A binder for this site on the 50S ribosomal protein L7ae from Bacillota must reconcile different kinds of chemistry. An exposed strand offers backbone hydrogen bonds and nonpolar side chains, while the neighboring helix and loops carry charges of both signs, which are costly to remove from water without a partner. The binder here is a 124-residue nanobody. All structures and binding effects described are computed predictions rather than measurements.

Target sequence: MSKIGAYVGLAQRSGSVLYGEDIICEKKNLAKVVLVSSTATDKYKERILKKMSCPVYIVDGLGEALHREGVNAIAITNDNLAKAVVGVLR

Starting nanobody sequence: QVQLVESGGGLVQAGGSLRLSCAASGRTFSNYAMGWFRQAPGKEREFVAAISWGGSSTYYADSVKGRFTISRDNAKNTVYLQMNSLKPEDTAVYYCAASRSYQLIYDEAYVNYWGQGTQVTVSS

In silico complex, binder last:
Amino acid sequence: MSKIGAYVGLAQRSGSVLYGEDIICEKKNLAKVVLVSSTATDKYKERILKKMSCPVYIVDGLGEALHREGVNAIAITNDNLAKAVVGVLR
Amino acid sequence: QVQLVESGGGLVQAGGSLRLSCAASGRTFSNYAMGWFRQAPGKEREFVAAISWGGSSTYYADSVKGRFTISRDNAKNTVYLQMNSLKPEDTAVYYCAASRSYQLIYDEAYVNYWGQGTQVTVSS
């Protein structure tokens, strides 16, 4: 996922990332965009979509972009970084 | 890359039925929400129907609710549009669309891949 890796990296370094469904839902008012791993189950993808009011995207290579295995979803909480990611994905 | 090929268009009498198919090739089909859009001559392309990645959620434009049914078969990498009770105003080129975001129901800018379209003509 070379298109989003730079922006995800910036979000990680600036503390602008929420990791995992539970935390994302708990702090959903902070979420500007949610990225869900393409390897997540269809039920997981649809559950996240129903809970969030912000844009939700299915992306390849999320674990590689994060340098972290086992994460099925993140939210970006910084508005400018979220807009940049959406611009690359749209 | 994903390639989308529509089929099943044609000429049909008002009140008739038609089933469109869209075959997807390339990357994993189940990672995409799928939709149908249509464009009548001289008009902007408009949303018709969408279906979520696993098929559990569907959404329809008001003008087609109760008449059209979208479905998908992820094993065959195919999405379908069953069109019943067709009206002359349904005449358009119908496009298959694939998107990483279900928000394609609000804005076609979310569409990542388009098919080339199939003509549906409904005569009175």

Numbering is sequential along each chain and follows no antibody scheme. Of the nanobody's three binding loops, CDR1 initially lies by target Ser38, Lys45 and Asp60, CDR2 faces the helix bearing Glu46 and Leu49, and CDR3 follows the strand from Val56 to Ile58. Each trial mutates the parent sequence, meaning the best nanobody so far, and is compared with it.

## Trial 1: Ser101→Val + Tyr110→Glu

In CDR3, Ser101 hydrogen-bonds to the backbone of target Val56 and touches Tyr57, while binder Tyr110 rests against target Tyr57 and Arg90. Modeled together, the two mutations appear to impair binding and are discarded. No reliable binding geometry emerges, so the loss of the hydroxyl cannot be weighed against that of the aromatic ring.

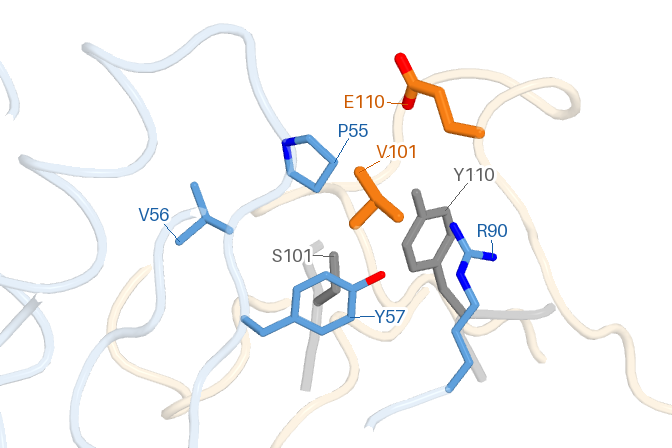
Ser101→Val + Tyr110→Glu beside target Val56, Tyr57 and Arg90, with old side chains in gray, new ones in orange and target residues in blue. Throughout, dashed lines are the polar contacts of just the one model drawn; the text follows the consensus of the predictions, so the two can differ.

## Trial 2: Ser101→Asp

The same serine, beside target Val56 and Tyr57, now becomes an acid. This mutation has a roughly neutral influence on predicted binding, and the parent sequence stands. Asp101 hydrogen-bonds to target Tyr57 and forms a salt bridge with Arg90, but among other shifts, binder Arg100 loses its backbone hydrogen bond to target Ile58. The gains and losses plausibly cancel.

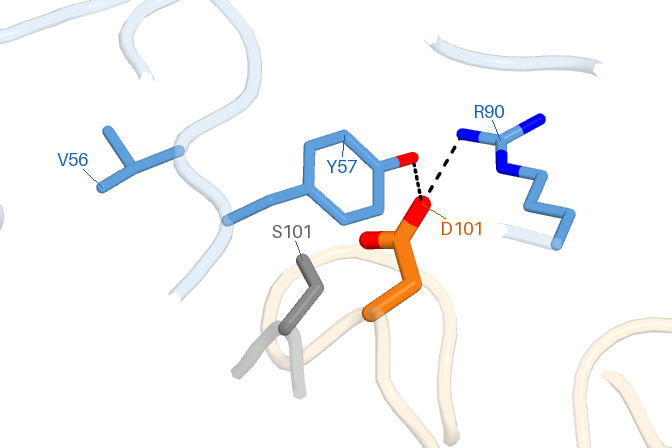
Ser101→Asp with target Val56, Tyr57 and Arg90.

## Trial 3: Asp107→Trp

Asp107 of CDR3 has no consistent contact with the target. In summary, the prediction for tryptophan here is an improvement, and it is carried forward. Trp107 also lacks a stable partner, but binder Arg100, Gln103 and Leu104 gain contacts with target Tyr57, Val56 and Pro55, respectively. The benefit may therefore be indirect, arising from the shape of the loop.

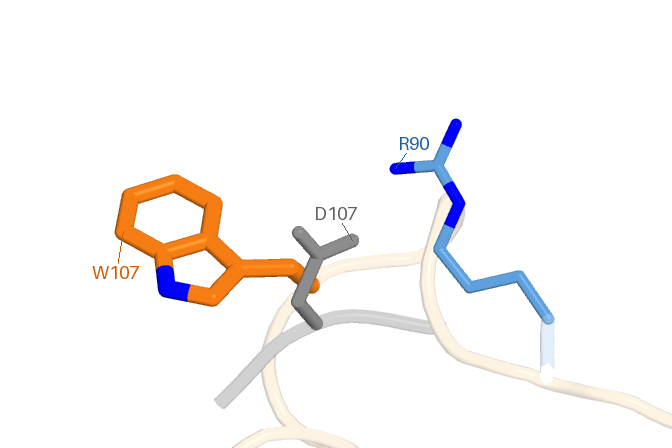
Asp107→Trp with target Arg90.

## Trial 4: Ser30→Arg + Ser52→Gly

Ser30 of CDR1 only grazes target Asp42 and Lys45, whereas Ser52 of CDR2 hydrogen-bonds to target Glu46. With both mutations in place, the target is predicted to be engaged far worse than by the parent sequence. The variant cannot be placed with confidence. Glycine removes a hydroxyl suited to the target's carboxylate, a possible cause, although the arginine could also contribute.

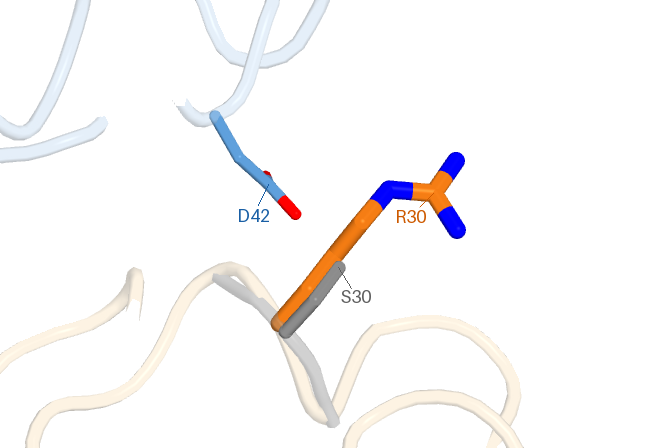
Ser30→Arg with target Asp42.

## Trial 5: Trp53→Ile

Trp53 of CDR2 lies against target Leu49, Val56 and Ile58, bridging helix and strand. Following its replacement by isoleucine, predicted affinity decreases sharply, and the complex is poorly defined. Hydrophobicity alone seems insufficient, since a short, branched side chain probably cannot cover the surface that the broad indole ring spans.

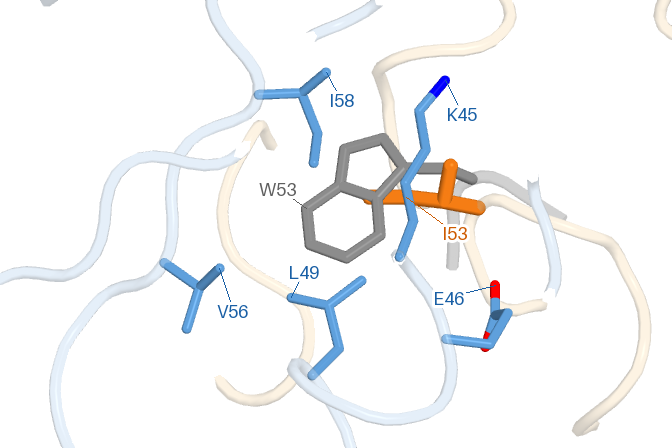
Trp53→Ile with target Lys45, Glu46, Leu49, Val56 and Ile58.

## Trial 6: Gln103→Leu

Gln103 of CDR3 touches target Leu49, Pro55 and Val56 and hydrogen-bonds to the backbone of Cys54 and Val56. When leucine takes its place, computed affinity falls steeply, leaving no dependable structure to inspect. Leucine is similar in size but has no side-chain amide, so it may cover polar backbone groups without satisfying them.

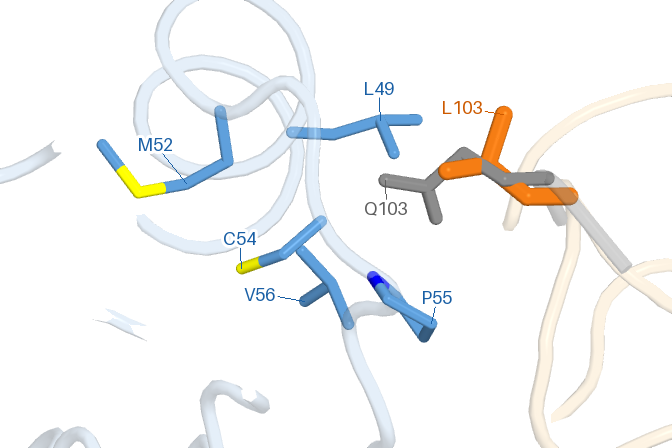
Gln103→Leu with target Leu49, Cys54, Pro55 and Val56.

## Trial 7: Gly54→Asn

Gly54 of CDR2 uses its backbone to hydrogen-bond to target Glu46. Asparagine is modeled in this case, and it appears to impair binding severely. Its contacts are unresolved. Glycine permits tight turns and close approaches, and an added side chain may disturb the loop's fit around the glutamate.

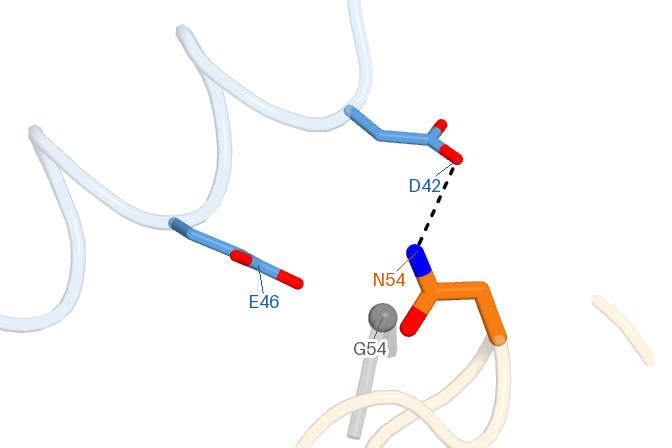
Gly54→Asn with target Asp42 and Glu46.

## Trial 8: Ser56→Tyr

Ser56 of CDR2 both touches target Glu46 and hydrogen-bonds to it. Tyrosine in this part of the binding region has little influence on predicted binding and is not adopted. The ring still leans on Glu46, but the hydrogen bond disappears, suggesting that this bond is dispensable or that the larger side chain compensates.

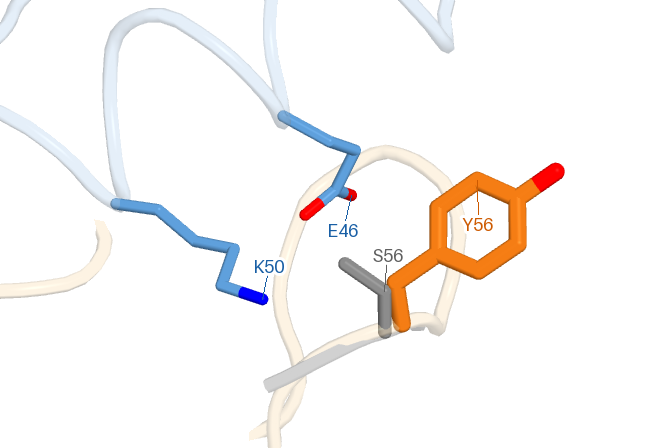
Ser56→Tyr with target Glu46 and Lys50.

## Trial 9: Asn31→Gln

Asn31 of CDR1 sits against target Ser38 and Ile58 and hydrogen-bonds to Lys45. The mutation amounts to a predicted setback, with no trustworthy placement of the binder. Because glutamine keeps the amide and adds one methylene group, the result suggests that reach matters here as well as polarity.

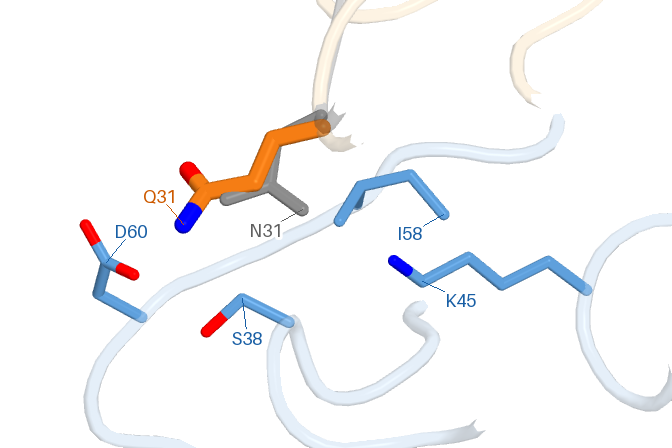
Asn31→Gln with target Ser38, Lys45, Ile58 and Asp60.

## Trial 10: Ser57→Asn + Gln103→Gly

Ser57 of CDR2 lightly brushes target Glu46, Leu49 and Lys50, while binder Gln103 bonds to the target backbone at Cys54 and Val56. With this pair in place, modeled engagement is worse than for the parent sequence, and the geometry is uncertain. Removing the glutamine side chain is the likelier cause, given the leucine result, but the trial does not isolate it.

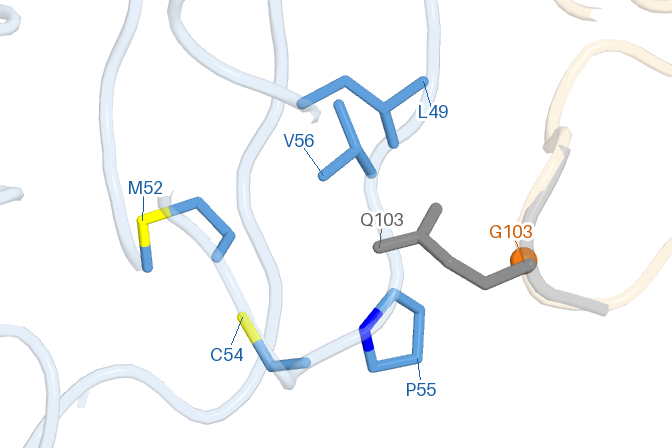
Gln103→Gly with target Leu49, Cys54, Pro55 and Val56.

## Trial 11: Leu104→Tyr

Leu104 of CDR3 contacts target Pro55 and Tyr57. Predicted affinity after the mutation is approximately maintained, and leucine is retained. Tyr104 keeps only the Pro55 contact, while binder Arg100 and Ser101 lose their hydrogen bonds to the target strand. The contacts do not explain why these losses cost so little.

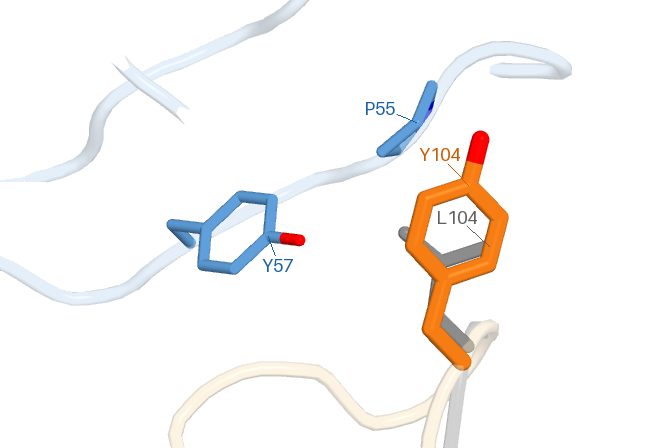
Leu104→Tyr with target Pro55 and Tyr57.

## Trial 12: Ser101→Arg

Binder Ser101 still bonds to the backbone of target Val56 and touches Tyr57. When arginine is introduced, predicted affinity falls, and no convincing complex results. A positive charge may be poorly accommodated beside the strand's nonpolar side chains and near target Arg90, with which aspartate is able to pair.

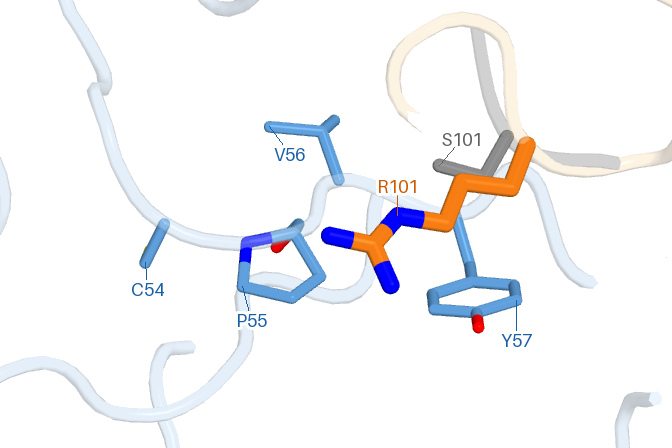
Ser101→Arg with target Cys54, Pro55, Val56 and Tyr57.

## Trial 13: Asn31→Asp + Ser101→Gln

Binder Asn31 meets target Ser38, Lys45 and Ile58, and binder Ser101 meets target Val56 and Tyr57. What is modeled is the double replacement, and it appears to impair binding greatly. The new contacts cannot be established. Aspartate removes a hydrogen-bond donor and glutamine moves a polar group outward, and either change could be responsible.

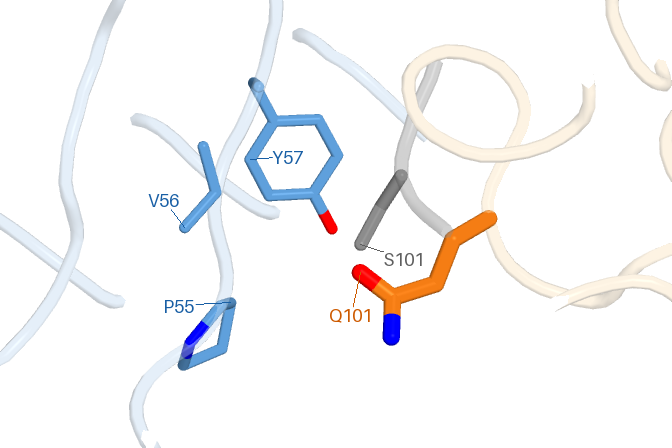
Ser101→Gln with target Pro55, Val56 and Tyr57.

## Trial 14: Arg100→Phe + Ser101→Asp

Arg100 of CDR3 lies along target Tyr57, pairs backbone to backbone with Ile58 and hydrogen-bonds to the Leu89 backbone. Its neighbor Ser101 bonds to target Val56. Together, these mutations strongly disfavor predicted binding and leave the binder's position unsettled. Aspartate alone is tolerated in an earlier parent sequence, so suspicion falls on the loss of arginine, although a combined effect remains possible.

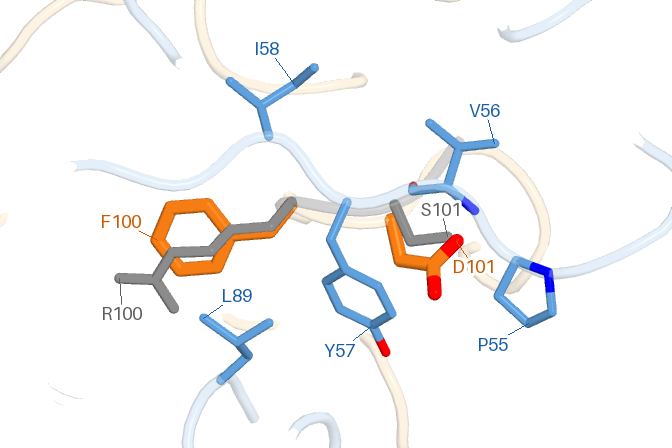
Arg100→Phe + Ser101→Asp, superimposed on the earlier design's pose, with target Val56, Tyr57, Ile58 and Leu89.

## Trial 15: Ser56→Glu + Ala109→Asp

Binder Ser56 hydrogen-bonds to target Glu46, and Ala109 of CDR3 makes only glancing contact with target Arg90. The computed result is an improvement, and both mutations enter the parent sequence. Glu56 forms a salt bridge with target Lys50, and Asp109 forms another with target Arg90. These attractions apparently outweigh placing Glu56 near the like charge of target Glu46, though neither mutation can be credited alone.

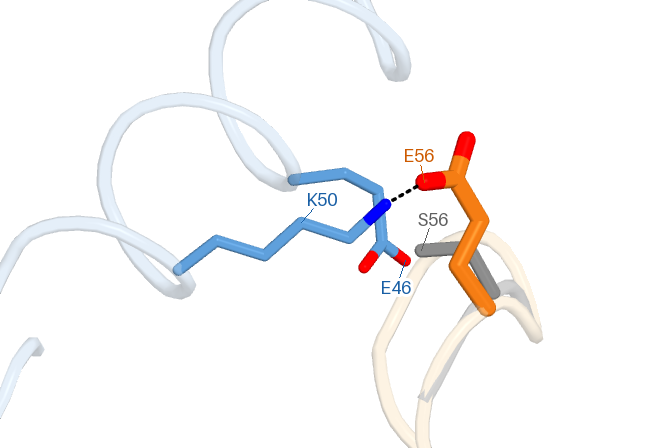
Ser56→Glu with target Glu46 and Lys50.

## Trial 16: Glu56→Ser + Gln103→Gly

Binder Glu56 now pairs with target Lys50, while binder Gln103 touches target Leu49 and Pro55 and bonds to the adjacent backbone. With serine and glycine in their places, the target is predicted to be engaged far less well. No arrangement is well supported, but removing both a salt bridge and the amide's hydrogen bonds could account for the decline.

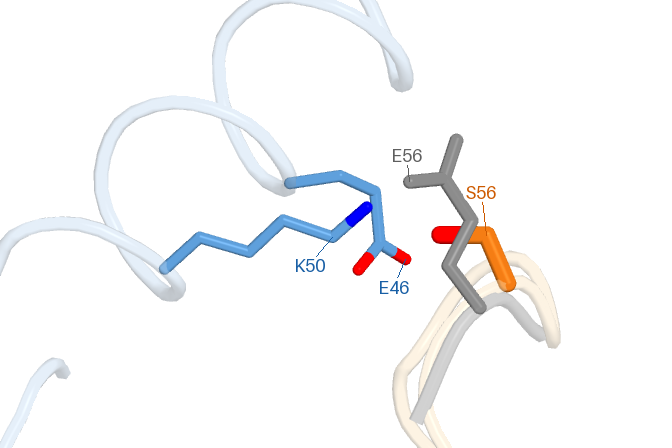
Glu56→Ser with target Glu46 and Lys50.

## Trial 17: Ser101→Trp

Binder Ser101, with its hydrogen bond to target Val56 and contact with Tyr57, becomes tryptophan. Relative to the parent sequence, predicted affinity increases greatly, and the mutation is kept. Trp101 nestles among target Val33, Pro55, Val56, Tyr57, Val86 and Leu89 and hydrogen-bonds to the Leu89 backbone. Elsewhere, binder Ser30, Asn31 and Asn74 gain hydrogen bonds to target Lys45, Ser38 and Asp42, respectively, while binder Gln103 and Leu104 lose some packing.

The indole probably fills a nonpolar hollow that serine leaves largely vacant. On this reading, valine is too short to do the same, and aspartate, glutamine and arginine are too polar.

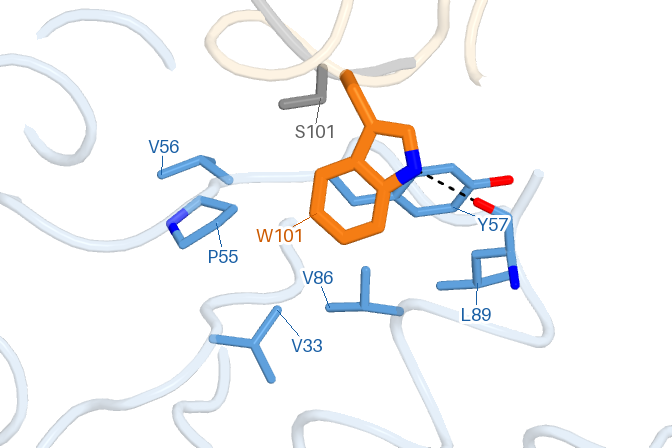
Ser101→Trp with target Val33, Pro55, Val56, Tyr57, Val86 and Leu89.

## Trial 18: Trp53→Val

Binder Trp53 covers target Lys45, Leu49, Val56 and Ile58. When valine is substituted, predicted affinity falls sharply, and the mutation is rejected. Although the contacts cannot be resolved, the parallel with isoleucine suggests that a small aliphatic group cannot bridge helix and strand, even with Trp101 present in the binder.

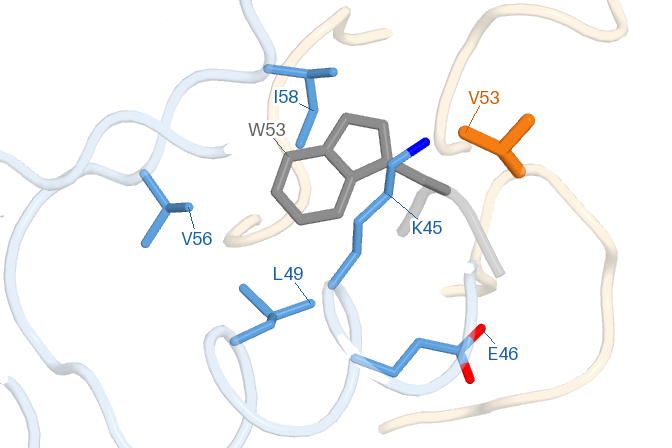
Trp53→Val with target Lys45, Glu46, Leu49, Val56 and Ile58.

## The resulting design

The best design carries Ser56→Glu + Ser101→Trp + Asp107→Trp + Ala109→Asp. It is predicted to bind far better than the starting nanobody, and its interface is modeled with confidence.

Final nanobody sequence: QVQLVESGGGLVQAGGSLRLSCAASGRTFSNYAMGWFRQAPGKEREFVAAISWGGESTYYADSVKGRFTISRDNAKNTVYLQMNSLKPEDTAVYYCAASRWYQLIYWEDYVNYWGQGTQVTVSS

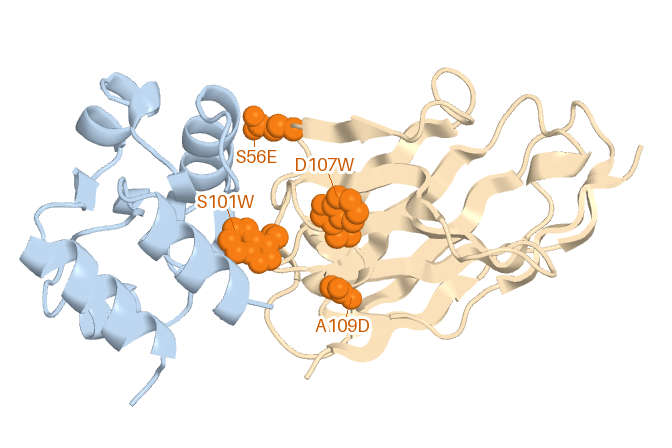
The whole final complex, with the target in pale blue, the binder in pale orange and side chains that differ from the start as orange spheres.

The predictions favor two large aromatic anchors on the binder: Trp53 across target Leu49, Val56 and Ile58, and Trp101 between the target strand and Val86 and Leu89. Around them, they favor precisely placed polar groups. Binder Gln103 and Arg100 hydrogen-bond along the target backbone, and in the final model the arginine also pairs with target Asp60. Binder Asn31 supplies a short amide beside target Ser38 and Lys45, while binder Ser52 and the backbones of Gly54 and Gly55 surround target Glu46.

At the periphery, acids at binder positions 56 and 109 are favored as a pair, although only the salt bridge from Glu56 to target Lys50 is evident in the final model. Tryptophan at binder position 107 seems to help indirectly, and positions 56 and 104 tolerate tyrosine without gain.

In the binder, the predictions argue against shrinking Trp53 to a branched aliphatic residue, removing the amide of Gln103, lengthening Asn31, replacing Gly54 with asparagine or placing arginine at 101. Replacing Ser52 or Arg100 also looks risky, though that evidence comes only from paired mutations.